# Designing a binder for HrcA, one substitution at a time

The target is the heat-inducible transcription repressor HrcA from Lactococcus lactis subsp. cremoris.

Target sequence: MITERQRQILNLIVSLYAKDHTPIGSKSLLDSIQASSATIRNDMKALERLGLIQKEHTSSGRIPSVSGYKYFVENVIQLEEFSQNDLFKVMKAFDGDFYRLSDLFKTAAKSLSELTGLTSFVLNAPQRDQQLVSFEMVILDNHSVLSVITLGTGEVRTNQFILPKSMTEADLAVFSNLVKERLVGKKVIDIHYTLRTEIPQIVQRYFKVTSEVLQLFESIFDDLFKEHLTVAGRKNIFDYATDNLAELYKLFSDDERMLHEIREITNNDEMRAVKFDNDEKFMKNLTIISQKFVIPYRGFGTLTVVGPVEMDYQRTLSVLDLVAKVLTMKLSDYYRYLDGNHYEISK

Starting binder, a 90-residue minibinder and the first baseline: DRDFDRFDRFFRRFLRDRDRDKDDDDDDDLSLFFLFFFIFRIYSKLDDIYTAMILFFHKNGVDDDELYEFEDEMDGYFDILRRLFYFLMR

A model of the two together, with the target as the first chain:
Amino acid sequence: MITERQRQILNLIVSLYAKDHTPIGSKSLLDSIQASSATIRNDMKALERLGLIQKEHTSSGRIPSVSGYKYFVENVIQLEEFSQNDLFKVMKAFDGDFYRLSDLFKTAAKSLSELTGLTSFVLNAPQRDQQLVSFEMVILDNHSVLSVITLGTGEVRTNQFILPKSMTEADLAVFSNLVKERLVGKKVIDIHYTLRTEIPQIVQRYFKVTSEVLQLFESIFDDLFKEHLTVAGRKNIFDYATDNLAELYKLFSDDERMLHEIREITNNDEMRAVKFDNDEKFMKNLTIISQKFVIPYRGFGTLTVVGPVEMDYQRTLSVLDLVAKVLTMKLSDYYRYLDGNHYEISK
Amino acid sequence: DRDFDRFDRFFRRFLRDRDRDKDDDDDDDLSLFFLFFFIFRIYSKLDDIYTAMILFFHKNGVDDDELYEFEDEMDGYFDILRRLFYFLMR
């Protein structure tokens, strides 16, 4: 617990250091804090004793520690409204009609990366809570079949496969009807359950070639549980990585690992989550910030940025909020146009 | 609904006055800037309330019909604000 004056001093040190990365001395604070130079020095000493600021190796000034940044973000930061210039840039980036959901997410990720200088990630609502909206099969030639799955998020999944030799076109029609009757309208998580319980019994009743049909269900629906991560600004890693570049590159090259990190830090009832530098080697001198955004009728997606622990937190959080709000606006338009009606949202 | 009626009257008057002053670039820029920013601030606050309510409903397991009706009502308000934004962006 620190005094109000000590909070003001920490806020100034973080803000000033974010702008030019120059260690802060007590003299730099005199114009902004109504206190004697001696009082400011004593307050800085108290902050240092608490581990919130630290002496820079080559200077008598002080810089925020990792603990200091964490305390600042959790207890001190006063979020500012978005910049009018940033609003115009974001609205301009989203200008026009969007006919593909992926383009909206790419635009959001790009806007985040360009405005913050950080690496950004956009993730749709959790896949398990989404509904299977439609299923279609298209025979492409004698033996080649395309399956098309549409989810409640508007996401489309396709599989192209060779029709098993033991199956006829009549079998394929029965298969398609079974999917439409038993799986369409269900949440992805409930499809997983149904595929392991009800479907094997039903397949035995309707098909002579049960093994091949069950394999077909598996190959079409296995990918349904995989989530897609939209990324921008991967190259910005070179501006903020330190001696962890190889590990960070491995993380950004492994979508499943990055998805795990994002889902882990956002697995709570909070709209915003911040993960600071910790014992994990890839997190050295880094901060991950995730912010949920509402997808109308469909739950929450997430916007995530990764950058140095010394980032400008006020600006970064403001840009996240701004992009989240504009993205929600454009998603509302997208879904209004797509179906002309609203859906019920999953529980 | 009274707040939306007052806003609608204000906005219509603002557009009428802007058209009369069309030849003054500096005044036009300031007027468009204030209106654009004002409408986005309203949208931002409405979105904050919407987000808080959606989070509350998900946490407390509100009936799907009630959630759908709330989403429909909010969509109506958001549609008005979005149309105003798109008009100002042209």

Every structure and every binding outcome below comes from a structure prediction model; none has been measured.

## Arg41 to Phe with Asp47 to Ala

Both residues sit on the binder's helix 2. Where does the Arg41 to Phe, Asp47 to Ala mutant land relative to the baseline?

Prediction: Below it. In the baseline, Arg41 forms a salt bridge with the target's Glu81, while Asp47 rests against the target's Lys325. Phe41 still touches Glu81 but has no charge to pair with it, and Ala47 keeps its contact with Lys325. The lost charge pair is a plausible reason for the drop, though the two substitutions are not separated. The baseline stays as it was.

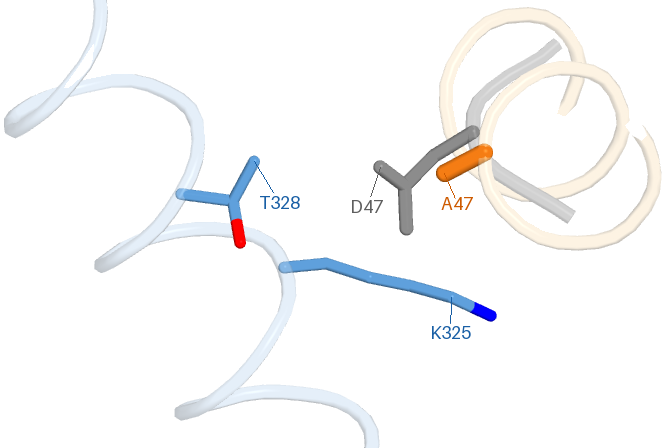
Close-up of Asp47 to Ala, with the old side chain gray, the new one orange, and the target's Lys325 and Thr328 blue. Here and below, any dashes link polar atoms that lie close in one sampled model; the description keeps to bonds found in a majority of the models.

## Thr51 to Ala with His58 to Tyr

Both positions are on helix 2 of the binder. Is Thr51 to Ala with His58 to Tyr expected to be affinity-enhancing or affinity-reducing?

Prediction: Expected to be enhancing. Thr51 touches the target's Met271 and Val294; Ala51 keeps only Met271. His58 makes almost no contact with the target's Phe300, whereas Tyr58 lies against both Gly299 and Phe300. The larger aromatic side chain probably suits Phe300 and may outweigh what Ala51 gives up, but the pair is tested only together. Ala51 and Tyr58 both enter the baseline.

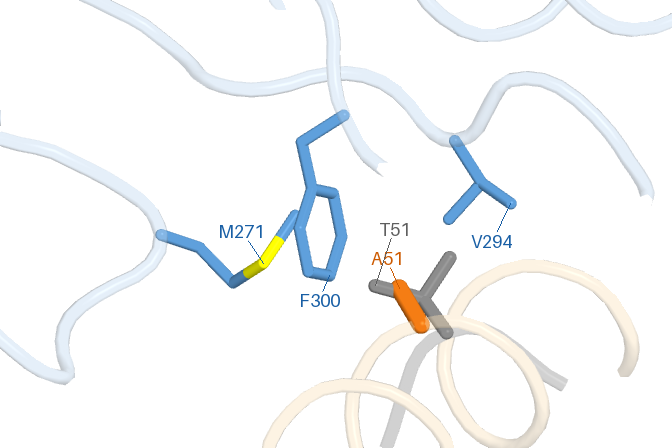
Close-up of Thr51 to Ala, with the target's Met271, Val294 and Phe300.

## Tyr43 to Leu, Ser44 to Asp and Met89 to Ala

Tyr43 and Ser44 are neighbors on helix 2; Met89 is on helix 3. True or false: this triple mutant would outperform the baseline in binding the target.

Prediction: False, it would underperform by a wide margin. In the baseline, Tyr43 hydrogen-bonds to the backbone of the target's Lys325 and Met329 and packs against both. Ser44 hydrogen-bonds to Lys325, and Met89 touches Met91. The model does not place the mutant reliably on the target, so its new contacts cannot be read. Leucine has no hydroxyl with which to replace tyrosine's hydrogen bonds, which may contribute, but the three substitutions cannot be told apart. The baseline is unchanged.

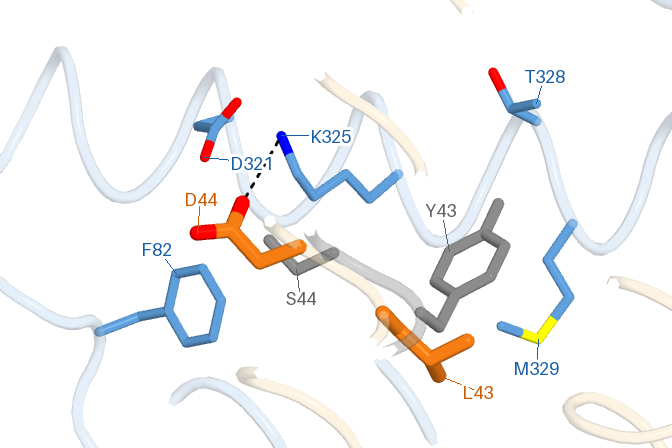
Close-up of Tyr43 to Leu and Ser44 to Asp, with the target's Phe82, Asp321, Lys325, Thr328 and Met329.

## Arg41 to His with Glu71 to Phe

Arg41 is on helix 2 and Glu71 on helix 3. True or false: relative to the baseline, this pair would favor binding to the target.

Prediction: False; it would strongly disfavor binding. His41 loses the salt bridge with the target's Glu81 and is left with only marginal contact there. Glu71 hydrogen-bonds to the target's Tyr297 through its backbone, and through its side chain to the backbone of Tyr297. Phe71 still packs on Tyr297 but makes neither hydrogen bond. Swapping polar partners for plain hydrophobic contact is a likely cost, shared between the two positions in unknown proportion. The baseline keeps Arg41 and Glu71.

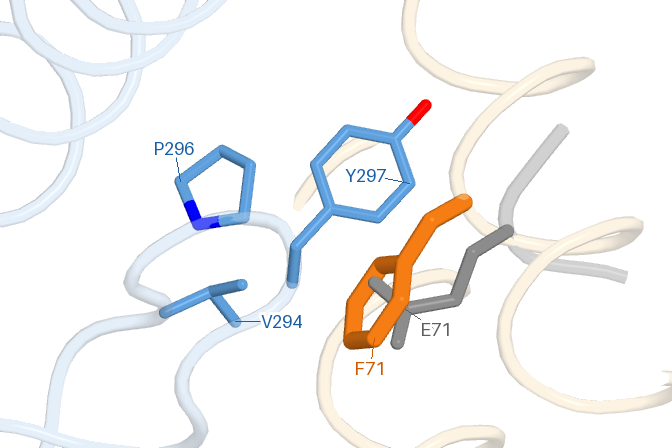
Close-up of Glu71 to Phe, with the target's Val294, Pro296 and Tyr297.

## Tyr50 to Glu

Tyr50 is on helix 2, facing a strand of the target. Does Tyr50 to Glu do anything to binding at all?

Prediction: Yes, it weakens it greatly. Tyr50 packs on the target's Val294. With Glu50 the model finds no dependable placement for the binder, so there are no new contacts to interpret. As this is a single substitution, the predicted loss belongs to it alone. A negative charge is probably a poor exchange for an aromatic ring beside a nonpolar valine. Tyr50 stays in the baseline.

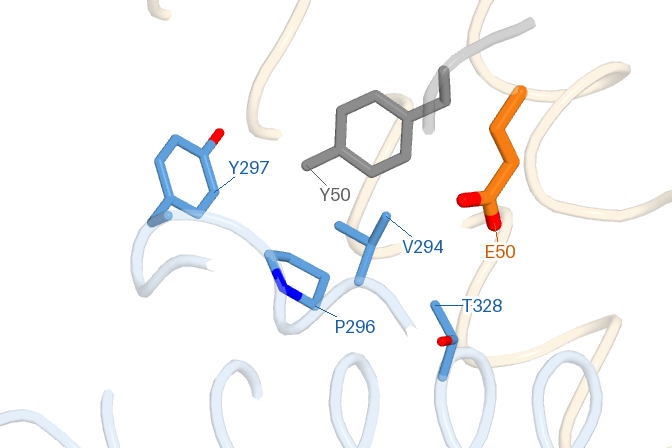
Close-up of Tyr50 to Glu, the mutant laid onto the earlier design's pose, with the target's Val294, Pro296, Tyr297 and Thr328.

## Tyr68 to Leu

Tyr68 sits on helix 3. Where does the Tyr68 to Leu mutant land relative to the baseline?

Prediction: On par. Tyr68 packs on the target's Tyr297, and Leu68 does the same. Leucine is smaller and not aromatic, but it is still nonpolar, which may be all this contact needs. The baseline does not change.

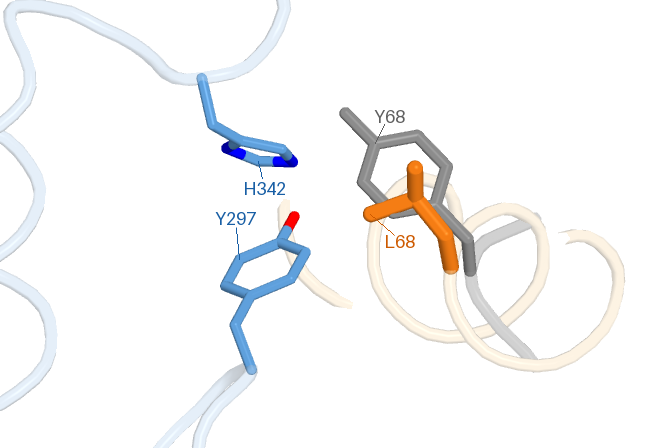
Close-up of Tyr68 to Leu, with the target's Tyr297 and His342.

## Asp47 to Tyr

This returns to helix 2, where Asp47 touches the target's Lys325. Is Asp47 to Tyr expected to be affinity-enhancing or affinity-reducing?

Prediction: Expected to be enhancing. Tyr47 keeps the contact with Lys325 and adds Val294 and Thr328. It also hydrogen-bonds to the backbone of Val294 and to Thr328. Two contacts on helix 3 disappear: Arg82 with the target's Met329, and Tyr86 with Asp333. A side chain that is both aromatic and able to hydrogen-bond seems well matched to this mixed patch, and the gain is its own. Tyr47 joins the baseline.

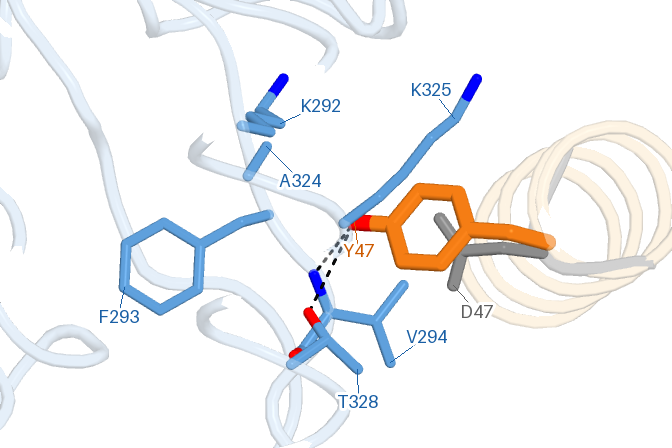
Close-up of Asp47 to Tyr, with the target's Lys292, Phe293, Val294, Ala324, Lys325 and Thr328.

## Phe36 to Tyr with Tyr68 to Asp

Phe36 is on helix 2, Tyr68 on helix 3. True or false: this double mutant would outperform the baseline in binding the target.

Prediction: False, the two would tie. Phe36 packs on the target's Leu87, Phe88 and Met91; Tyr36 keeps only Leu87. Asp68 has little left of the contact with Tyr297. The contacts shrink without a predicted penalty, and they do not explain why. The baseline keeps Phe36 and Tyr68.

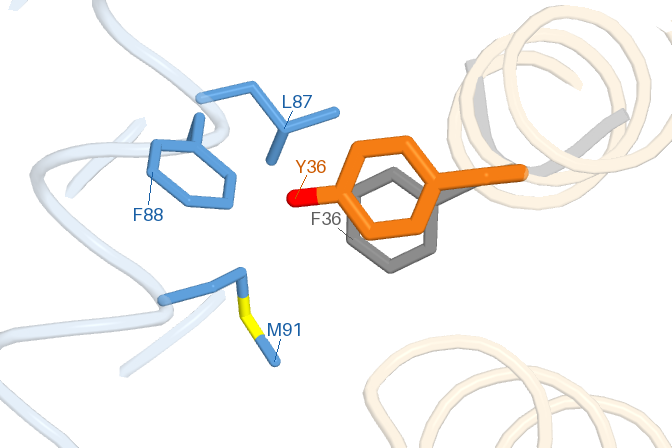
Close-up of Phe36 to Tyr, with the target's Leu87, Phe88 and Met91.

## Leu55 to Arg

Leu55 is on helix 2, near an acidic loop of the target. True or false: relative to the baseline, Leu55 to Arg would favor binding to the target.

Prediction: False; binding would be unaffected. Leu55 packs on the target's Asp269, Glu270, Met271 and Phe300. Arg55 forms a salt bridge with Glu270 and hydrogen-bonds to the backbone of Asp269, but its contact with Phe300 is gone. The new charge pairing may simply balance the nonpolar contact given up. Leu55 remains in the baseline.

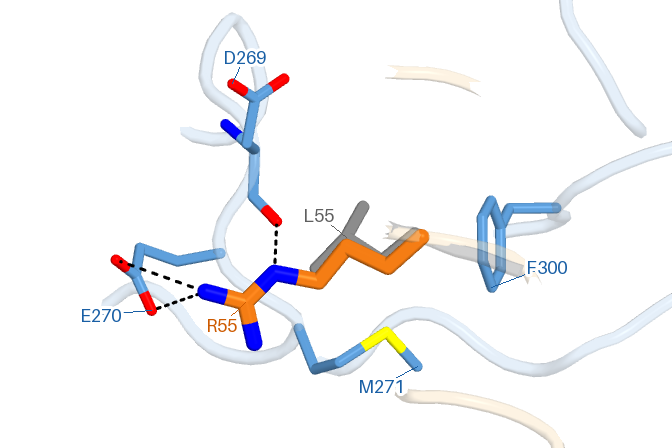
Close-up of Leu55 to Arg, with the target's Asp269, Glu270, Met271 and Phe300.

## Phe34 to Thr, Phe36 to Tyr and Arg83 to Ala

The first two positions are on helix 2, the third on helix 3. Does this triple substitution do anything to binding at all?

Prediction: Not really, it's neutral. Phe34 has no lasting contact with the target, and neither does Thr34. Arg83 only grazes the target's Tyr343, and Ala83 loses even that. Tyr36 still packs on Leu87 and Phe88, though not on Met91. Two of the three positions have little at the interface to lose, which fits the tie. The baseline carries on unchanged.

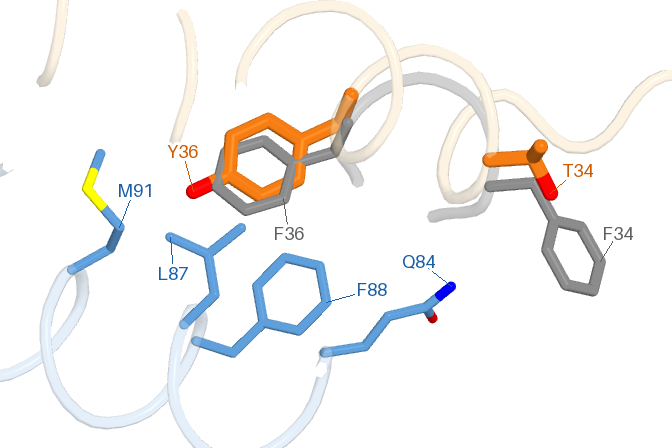
Close-up of Phe34 to Thr and Phe36 to Tyr, with the target's Gln84, Leu87, Phe88 and Met91.

## Arg41 to Ile, Arg82 to Gln and Met89 to Arg

Arg41 is on helix 2; Arg82 and Met89 are on helix 3. Where does this triple mutant land relative to the baseline?

Prediction: On par. Ile41 gives up the salt bridge with the target's Glu81 and packs on Phe82 instead. Gln82 replaces salt bridges to Asp333 and Glu344 with hydrogen bonds to Asp333 and to the backbone of Met329. Arg89 gains a salt bridge with Asp95 and packs on Met91. Charge pairs are lost in two places and gained in a third, so the changes may offset one another. None is carried forward.

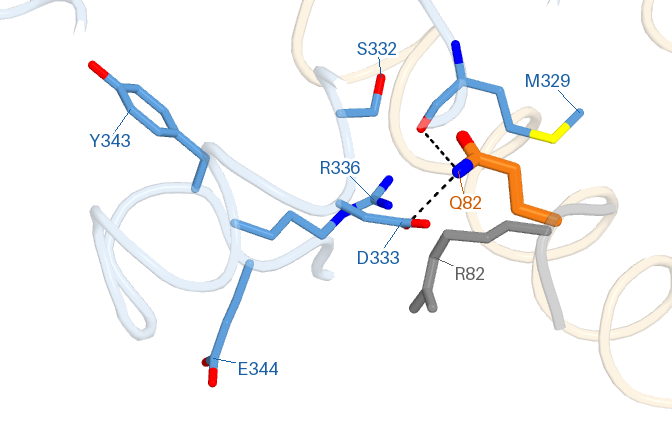
Close-up of Arg82 to Gln, with the target's Met329, Ser332, Asp333, Arg336, Tyr343 and Glu344.

## Phe36 to Tyr alone

Here the helix 2 substitution stands by itself. Is Phe36 to Tyr expected to be affinity-enhancing or affinity-reducing?

Prediction: Expected to be neither. Tyr36 still packs on the target's Leu87 but loses Phe88 and Met91, while the binder's Phe85 picks up Met91. Tyrosine retains the aromatic ring, which may be why the exchange is tolerated. Phe36 stays in the baseline.

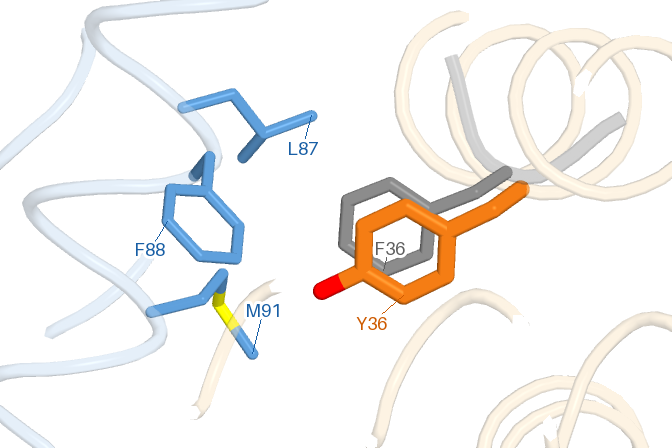
Close-up of the single substitution Phe36 to Tyr, with the target's Leu87, Phe88 and Met91.

## Phe37 to Val, Leu55 to Arg and Asp75 to Asn

Phe37 and Leu55 are on helix 2, Asp75 on helix 3. True or false: this triple mutant would outperform the baseline in binding the target.

Prediction: True, it would outperform it. Val37 keeps the target's Gln84 and exchanges Leu87 for Phe82. Arg55 pairs with Glu270, hydrogen-bonds to the backbone of Asp269, and this time also packs on Phe300. Asn75 gives up Asp75's salt bridge with Arg336 but hydrogen-bonds to Ser332 and packs on Pro296, Tyr297 and Arg336. The binder's Asp72 now forms a salt bridge with Arg336. Since Leu55 to Arg is neutral alone, the gain probably needs one or both of its companions, but which is unresolved. All three enter the baseline.

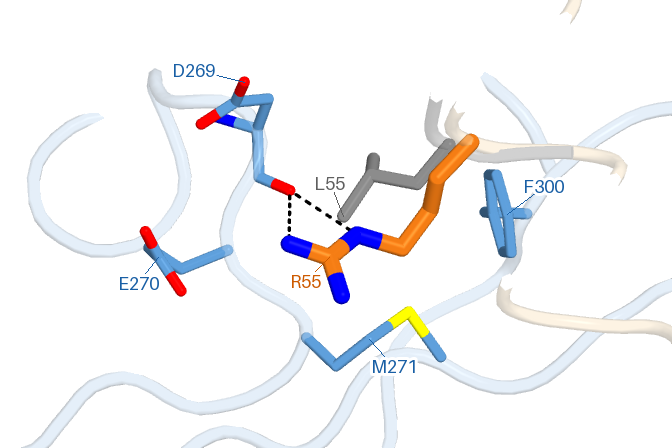
Close-up of Leu55 to Arg within the triple mutant, with the target's Asp269, Glu270, Met271 and Phe300.

## Tyr50 to Arg with Phe56 to Asp

Both residues are on helix 2. True or false: relative to the baseline, this pair would favor binding to the target.

Prediction: False; it would disfavor binding. Arg50 still packs on the target's Val294, and position 56 has no lasting target contact before or after. Elsewhere, Arg55 loses its hydrogen bond to the backbone of Asp269, and Asp72 its salt bridge with Arg336. A charged side chain is probably less at home than tyrosine beside Val294, though a share from Asp56 cannot be excluded. The baseline holds.

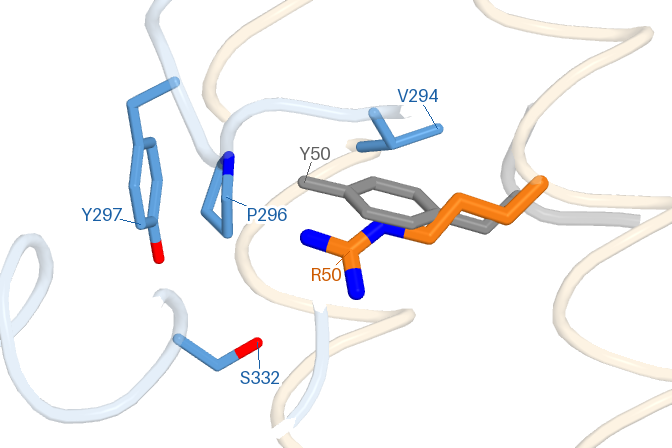
Close-up of Tyr50 to Arg, with the target's Val294, Pro296, Tyr297 and Ser332.

## Tyr43 to Phe, Lys59 to Asn and Phe78 to His

Tyr43 and Lys59 are on helix 2, Phe78 on helix 3. Does this triple substitution do anything to binding at all?

Prediction: Yes, it weakens it greatly. Phe43 keeps its ring against the target's Lys325 but loses the hydrogen bonds to the backbone of Lys325 and Met329, and its packing on Met329. Asn59 loses the salt bridge with Asp269. His78 gains a hydrogen bond to Ser332 and packs on Met329 and Ser332, evidently too little to compensate. The missing hydroxyl and the missing charge are both plausible causes, and they are not separated. The baseline stays in place.

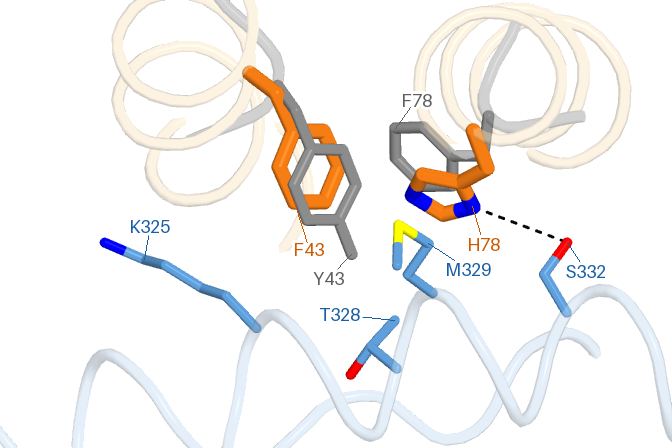
Close-up of Tyr43 to Phe and Phe78 to His, with the target's Lys325, Thr328, Met329 and Ser332.

## The best design

The best design is the Phe37 to Val, Leu55 to Arg, Asp75 to Asn mutant, which also carries Ala51, Tyr58 and Tyr47 from earlier rounds. It is predicted to bind far better than the starting design.

Final binder: DRDFDRFDRFFRRFLRDRDRDKDDDDDDDLSLFFLFVFIFRIYSKLYDIYAAMIRFFYKNGVDDDELYEFEDEMNGYFDILRRLFYFLMR

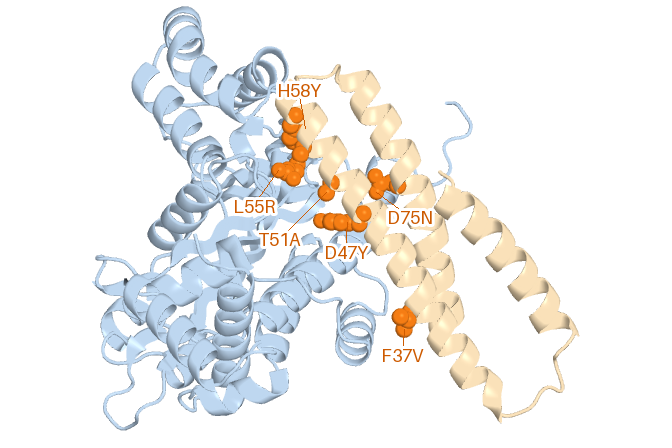
The whole final complex, target pale blue and binder pale orange, with the side chains that differ from the start shown as orange spheres.

## What this target wants from a binder

The predictions favor a helix 2 lined with aromatic residues, several of them able to hydrogen-bond. Tyr50 is the clearest case: glutamate alone is strongly disfavored beside the target's Val294, and arginine also fares worse, though in company. Tyr47 is the clearest gain, joining ring contacts to hydrogen bonding near Val294 and Lys325. Tyr43 is best kept, since both mutants that lose it fall far behind, although other substitutions accompany each.

At the acidic loop around Asp269 and Glu270, positive side chains look suitable. Arg55 is neutral alone and part of a gain in combination, and Lys59 is worth keeping on less certain evidence. Tyr58 against Phe300 belongs to a favorable pair.

Near the target's Phe82, Leu87, Phe88 and Met91, nonpolar side chains do the work, and position 36 accepts either phenylalanine or tyrosine. Arg41 can pair with Glu81, but its importance is unsettled: two mutants without it are worse and one is level.

On helix 3, Glu71 is worth keeping for its hydrogen bonds to Tyr297, with the caution that it is tested only alongside Arg41. Asn75 belongs to a favorable trio, while position 68 tolerates leucine. What the predictions advise against most clearly is a charge at position 50; removing Tyr43's hydroxyl is a further, less certain risk.